Editing a minibinder against an Anaerobacillus phosphoesterase

A phenylalanine on a strand of this Anaerobacillus phosphoesterase lay between a helix and the edge of a sheet, a site that a 75-residue minibinder covered with its own first helix and first strand. Nothing was measured experimentally: all structures and binding effects were computational predictions.

Target sequence: MKVLIISDSHGLQEELFQVFQRHEQEVEIIIHCGDSELPKRSFSAYENLLIVKGNCDYDPEFKDEIQTTISGLNIFLVHGHMHNVKTSAVRLSYQAEELGANLVCFGHTHVAVTFQENGVLYVNPGSFRMPRKRFERSYAIVEYEGKTATVMYYDHLGNEISDLKSSFILV

Starting binder: QADELSFNFNFNAGAGDSLAAQLLFFAFQRMKDRRGRRDARLRLRINYNGEEFEFEFSADEVTEAKREEILRRLQ

Computed backbone of the complex, before any changes:
Amino acid sequence: MKVLIISDSHGLQEELFQVFQRHEQEVEIIIHCGDSELPKRSFSAYENLLIVKGNCDYDPEFKDEIQTTISGLNIFLVHGHMHNVKTSAVRLSYQAEELGANLVCFGHTHVAVTFQENGVLYVNPGSFRMPRKRFERSYAIVEYEGKTATVMYYDHLGNEISDLKSSFILV
Amino acid sequence: QADELSFNFNFNAGAGDSLAAQLLFFAFQRMKDRRGRRDARLRLRINYNGEEFEFEFSADEVTEAKREEILRRLQ
């Protein structure tokens, strides 16, 4: 199964929806980690979208966090601004442990990074509009098969950013 | 005896000192939180600029000096 993860799109709409359309037949769900800066009604056509509130979002209809299970994978989705993720993932990791999460999707830092700690996979897709530490405006796809999670990154045009690709064993 | 403190980090390319340092700080904080098992083998795997590094050390070695040593080896 595949999950698309995108974040920090900061007002982009047409290009964001192009990414959704590019992959909608391929992925089980689309996850947006916040700071879309669009009202929730802008996403009304997307039934398989999970989206959270970031620090730049003002629409009260967005939730601050989402927990879900897809194909046996426990997913925790949060923007990360309330967890101080710019300083460290420590607070986020405590909440992930309490929730029994397998995959944590977050944003806020605008830095594309994947890491695993204590069996929990953390994915920041970077910023779709204003990347930091790299040039690419990016998003990620996680493929989960046979306890293996493969994380692939793409630029805004759908070209793979191959040096960010990684694989992890999940229990 | 099972290893309860196994940390596997994979930071891909381009991070320079700041991202590697941030993730290593996170790893060390989590290892410190778990030091109740002094006999645990702690494993840290880092993929940096296409090169893979692996470090194994005991919970007693979770120190700032070890963190700085690891950062120097990534450079």

That phenylalanine was target F115, touched by binder F9, L23 and F26. Every step edited the binder and was compared with the parent sequence, the best design up to that point.

The first step was N10->S/D33->P. N10 had rested on target F168, and D33 had hydrogen-bonded to target Y94. The edits loosened the predicted grip, and no reliable pose emerged. Proline may have distorted the helix, although its effect could not be separated from the serine's.

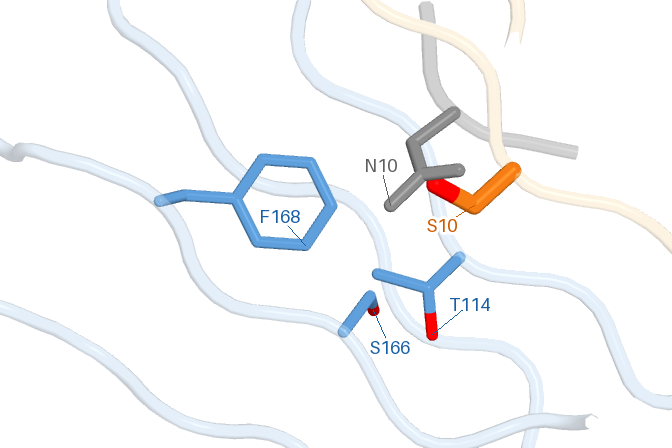
N10->S overlaid on the parent's pose near target T114, S166 and F168, with the old side chain gray, the new one orange and the target's residues blue. Here and below, any dashes link polar atoms that lie close in one sampled model; only those that persist from model to model count as bonds in the text.

Next came N10->D/F26->L/R30->L. Besides N10, this replaced F26, which lay against target A89, V90, S93, F115 and E117, and R30, which formed salt bridges with target E97 and E117. The variant was expected to bind less tightly and could not be placed with confidence. Losing both an aromatic ring and a complementary charge was a plausible cause.

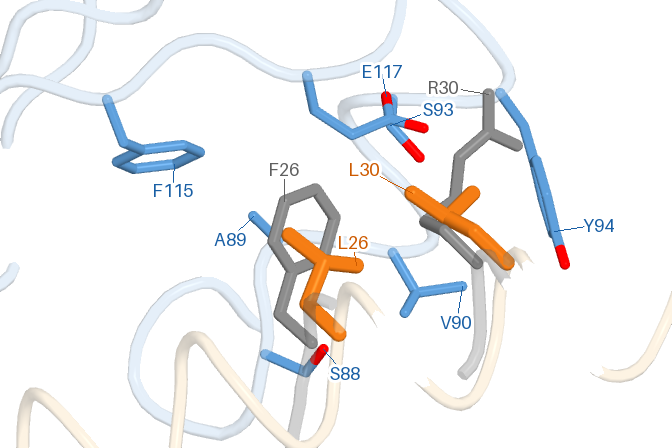
F26->L/R30->L overlaid on the parent's pose near target V90, S93, F115 and E117.

S6->N changed a strand residue that only grazed target N118. Predicted affinity improved, and the edit was kept. N6 made backbone hydrogen bonds with N118, while binder E4, N10 and N12 gained hydrogen bonds to target N118, K165 and R134, respectively. N10 left target F168, and F26 left target E117. The strand seemed to have settled into a longer pairing with the target.

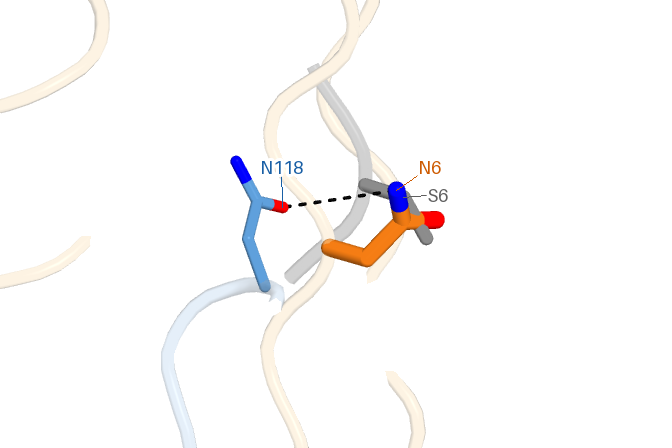
S6->N beside target N118.

In N8->Q/N12->P/A20->I, N8 had paired with target Q116 and touched F168, N12 had bonded to target R134, and A20 had made no steady contact. The substitutions enhanced computed affinity and were carried forward. Q8 preserved the pairing and reached the backbone of target S167, while P12 settled against target D163 and L164. I20 stayed clear. Glutamine's reach or a stiffer loop may have helped, but neither was tested alone.

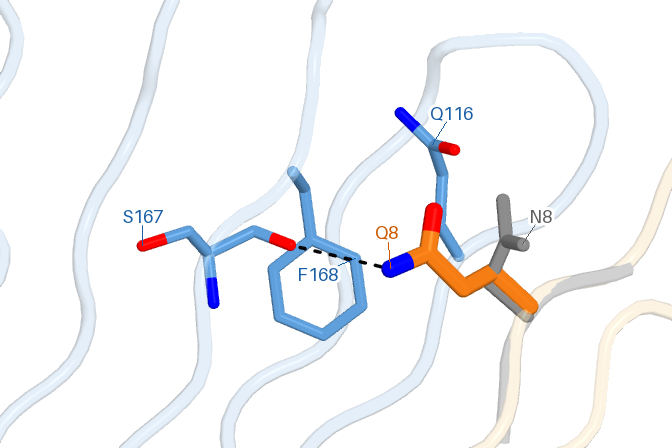
N8->Q with target Q116, S167 and F168.

E4->L/N10->Q/R30->M replaced a residue hydrogen-bonded to target N118, another resting on target S166, and the arginine between the target's glutamates. Predicted binding was judged far worse, with no dependable pose. Methionine approximates arginine's length but cannot form salt bridges, which may account for part of the loss.

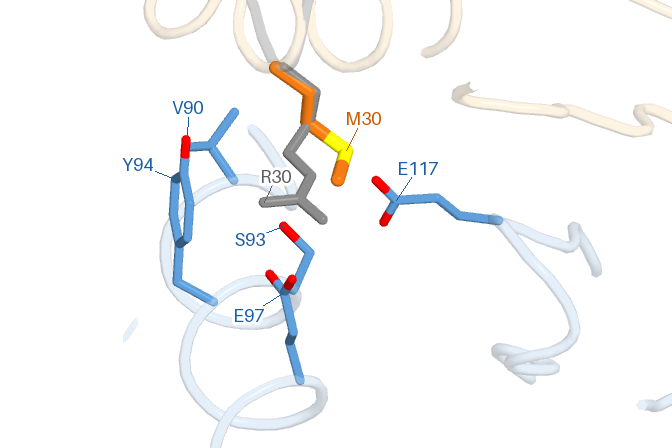
R30->M overlaid on the parent's pose near target S93, Y94, E97 and E117.

The next step was N10->H/S18->D/I70->V. N10 had touched target S166, S18 had hydrogen-bonded to target K133, and I70 lay away from the interface. The modelled grip tightened, and all three edits entered the parent sequence. H10 bonded to the backbone of target D163 and lay against L164 and S166, and D18 formed a salt bridge with K133, although binder L19 left target V113. The added bond and the charge pairing were both credible contributors.

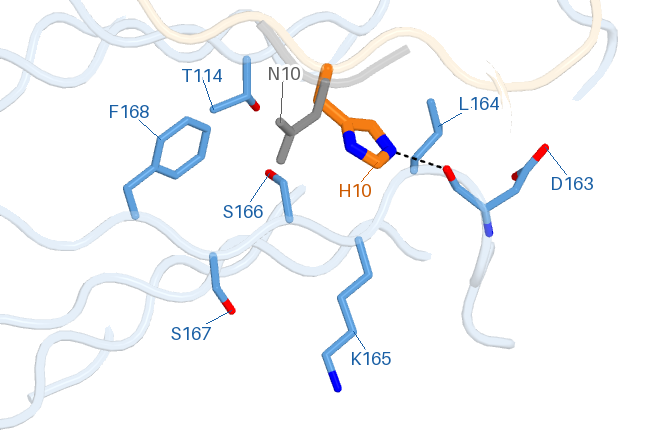
N10->H with target D163, L164, S166 and their neighbors.

F9->L altered a residue lying against target F115. The variant was predicted to bind less tightly. Leucine still touched F115, but binder H10 lost its bond to target D163. The larger aromatic side chain probably filled this space better and steadied the end of the strand.

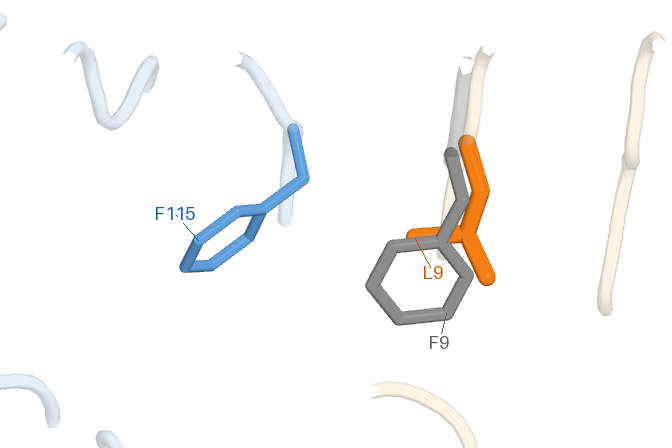
F9->L against target F115.

In F25->H/Q29->L, F25 had brushed target S88 and Q29 had rested on target V90. Computed affinity was about the same, so the parent sequence stood. H25 made no steady contact, L29 still met V90, and binder D33 no longer packed against target Y94. This margin of the interface appeared tolerant.

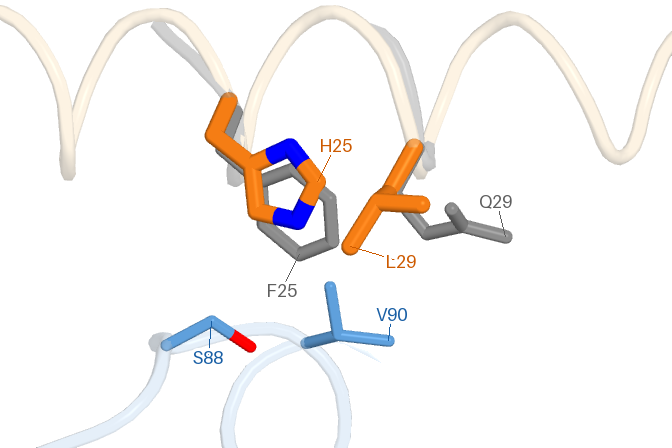
F25->H/Q29->L near target S88 and V90.

Q8->Y/F26->D/R30->V replaced the glutamine that met target Q116, S167 and F168, the ring beside target V90 and F115, and the salt-bridging arginine. The substitutions greatly reduced predicted affinity and left no trustworthy pose. Aspartate would put a charge in a largely nonpolar patch, and valine could not pair with the glutamates, but no single edit could be blamed.

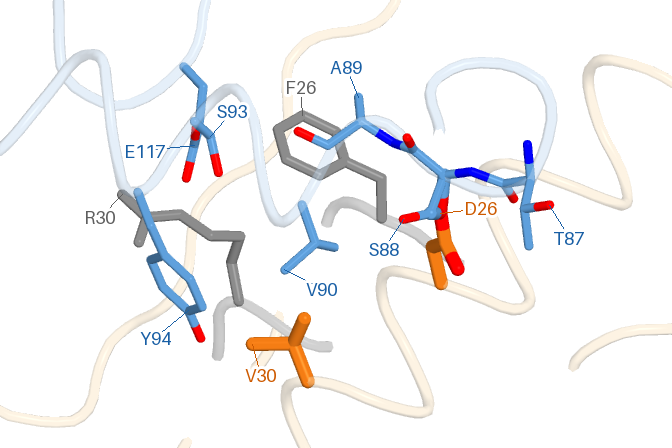
F26->D/R30->V overlaid on the parent's pose near target A89, V90, Y94 and E117.

L5->M changed a residue touching target E117. Predicted binding was judged equivalent, and the edit was not kept. Methionine made the same contact, though binder E4 lost its bond to target N118. Either nonpolar side chain seemed adequate.

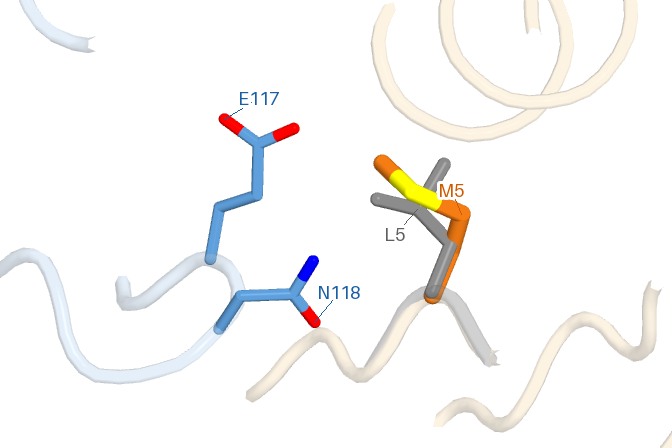
L5->M near target E117 and N118.

N6->T revisited the residue paired with target N118. The modelled grip stayed about as it was, and N6 remained. Threonine preserved the pairing, while E4 again lost its bond. Because these bonds used the binder's backbone, different side chains could plausibly support them, though the contacts did not explain why the original serine had not.

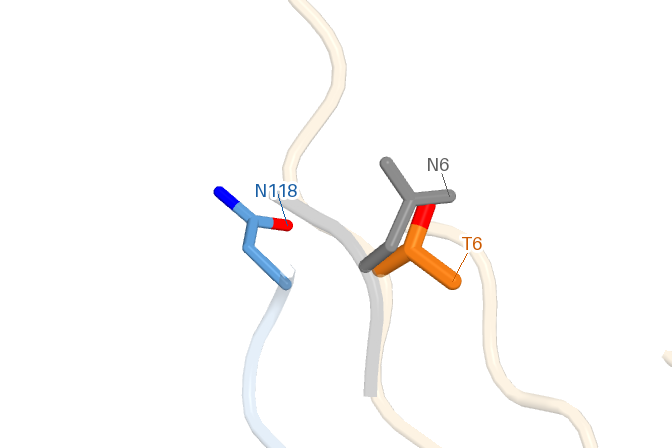
N6->T beside target N118.

E4->K/F7->L/R30->F changed the residue bonded to target N118, a ring resting on target E117, and the arginine paired with target E97 and E117. The variant was expected to bind far less tightly, and its pose was uncertain. Phenylalanine offered bulk without charge, again suggesting that the salt bridges mattered, although R30 was never edited alone.

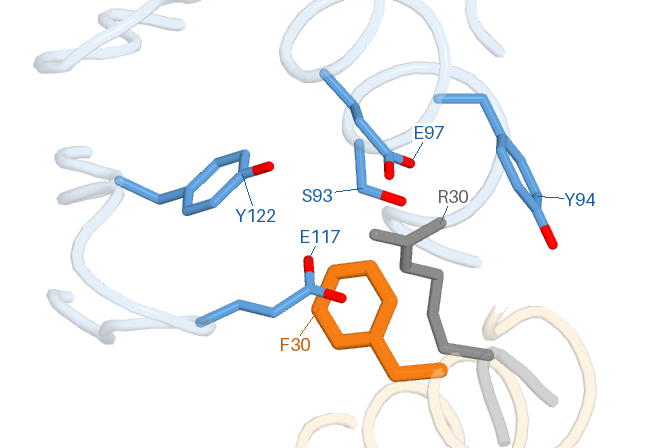
R30->F overlaid on the parent's pose near target Y94, E97, E117 and Y122.

In F7->N/Q22->E/F26->E, F7 had touched target E117, Q22 had hydrogen-bonded to the backbone of target V85, K86 and T87, and F26 had covered the patch around target V90. Predicted affinity fell sharply, with no convincing pose. Glutamate ordinarily cannot donate hydrogen bonds as glutamine does, and it would suit the nonpolar patch poorly. Either change, or the loss of F7, may have contributed.

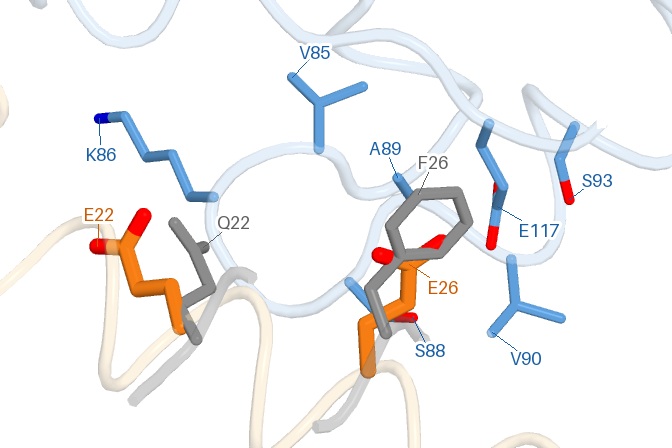
Q22->E/F26->E overlaid on the parent's pose near target V85, K86, V90 and S93.

M31->A/F57->Y involved a helix residue and a third-strand residue, neither in steady contact with the target. The substitutions enhanced computed affinity and were kept. Neither new side chain reached the target, and binder R30 lost its packing against target E117 while keeping the salt bridge. The contacts did not explain the gain.

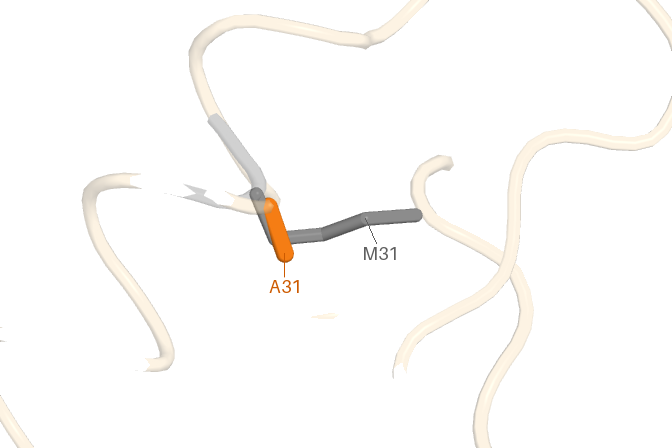
M31->A, with no target residue close enough to be drawn.

In L23->M/K66->R, L23 had rested on target F115, and K66 had made no steady contact. Predicted binding was judged equivalent, and neither edit was adopted. M23 still met F115, apparently serving as well as leucine, while R66 stayed off the target.

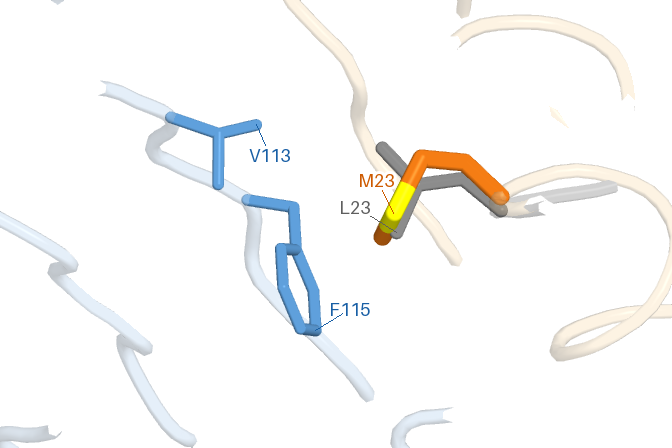
L23->M near target V113 and F115.

R38->N/E68->Q changed a loop residue and a second-helix residue, both outside the interface. The predicted grip was essentially unchanged, so the parent sequence stood. Neither replacement touched the target, which probably explains why removing these charges mattered little.

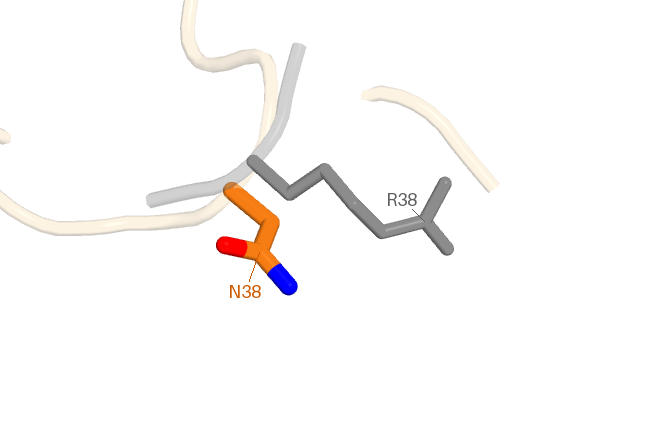
R38->N, with no target residue close enough to be drawn.

The best design therefore carried S6->N/N8->Q/N10->H/N12->P/S18->D/A20->I/M31->A/F57->Y/I70->V. It was predicted to bind far better than the starting binder, with a confidently modelled interface.

Final binder: QADELNFQFHFPAGAGDDLIAQLLFFAFQRAKDRRGRRDARLRLRINYNGEEFEFEYSADEVTEAKREEVLRRLQ

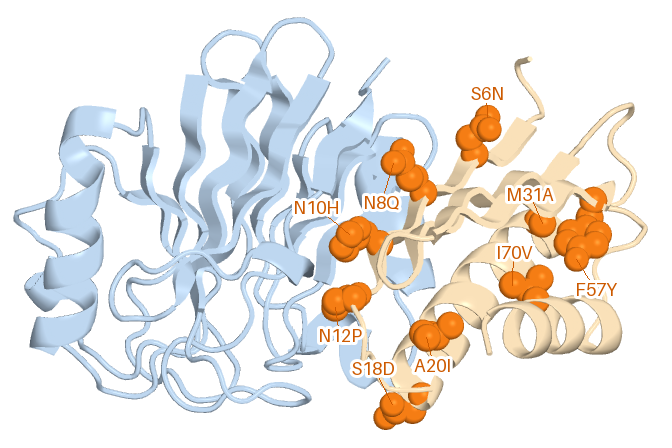
The final complex, with the target pale blue, the binder pale orange and side chains that differ from the start as orange spheres.

The predictions favored a binder strand paired with target Q116 and N118, with asparagine or threonine at binder position 6 and phenylalanine rather than leucine at 9, against target F115. Q8, H10 and P12 extended the contact over target residues 163 to 168, and D18 complemented target K133, though each arrived with other edits. On the binder helix, the favored arrangement had a hydrogen-bond donor at 22, an aromatic ring at 26, a positive charge at 30 for target E97 and E117, and leucine or methionine at 23. Positions 5, 25 and 29 tolerated the replacements tried. The predictions argued against acidic residues at 22 or 26, proline at 33, and giving up F7, F26 or R30, with the caution that all these warnings came from combined edits.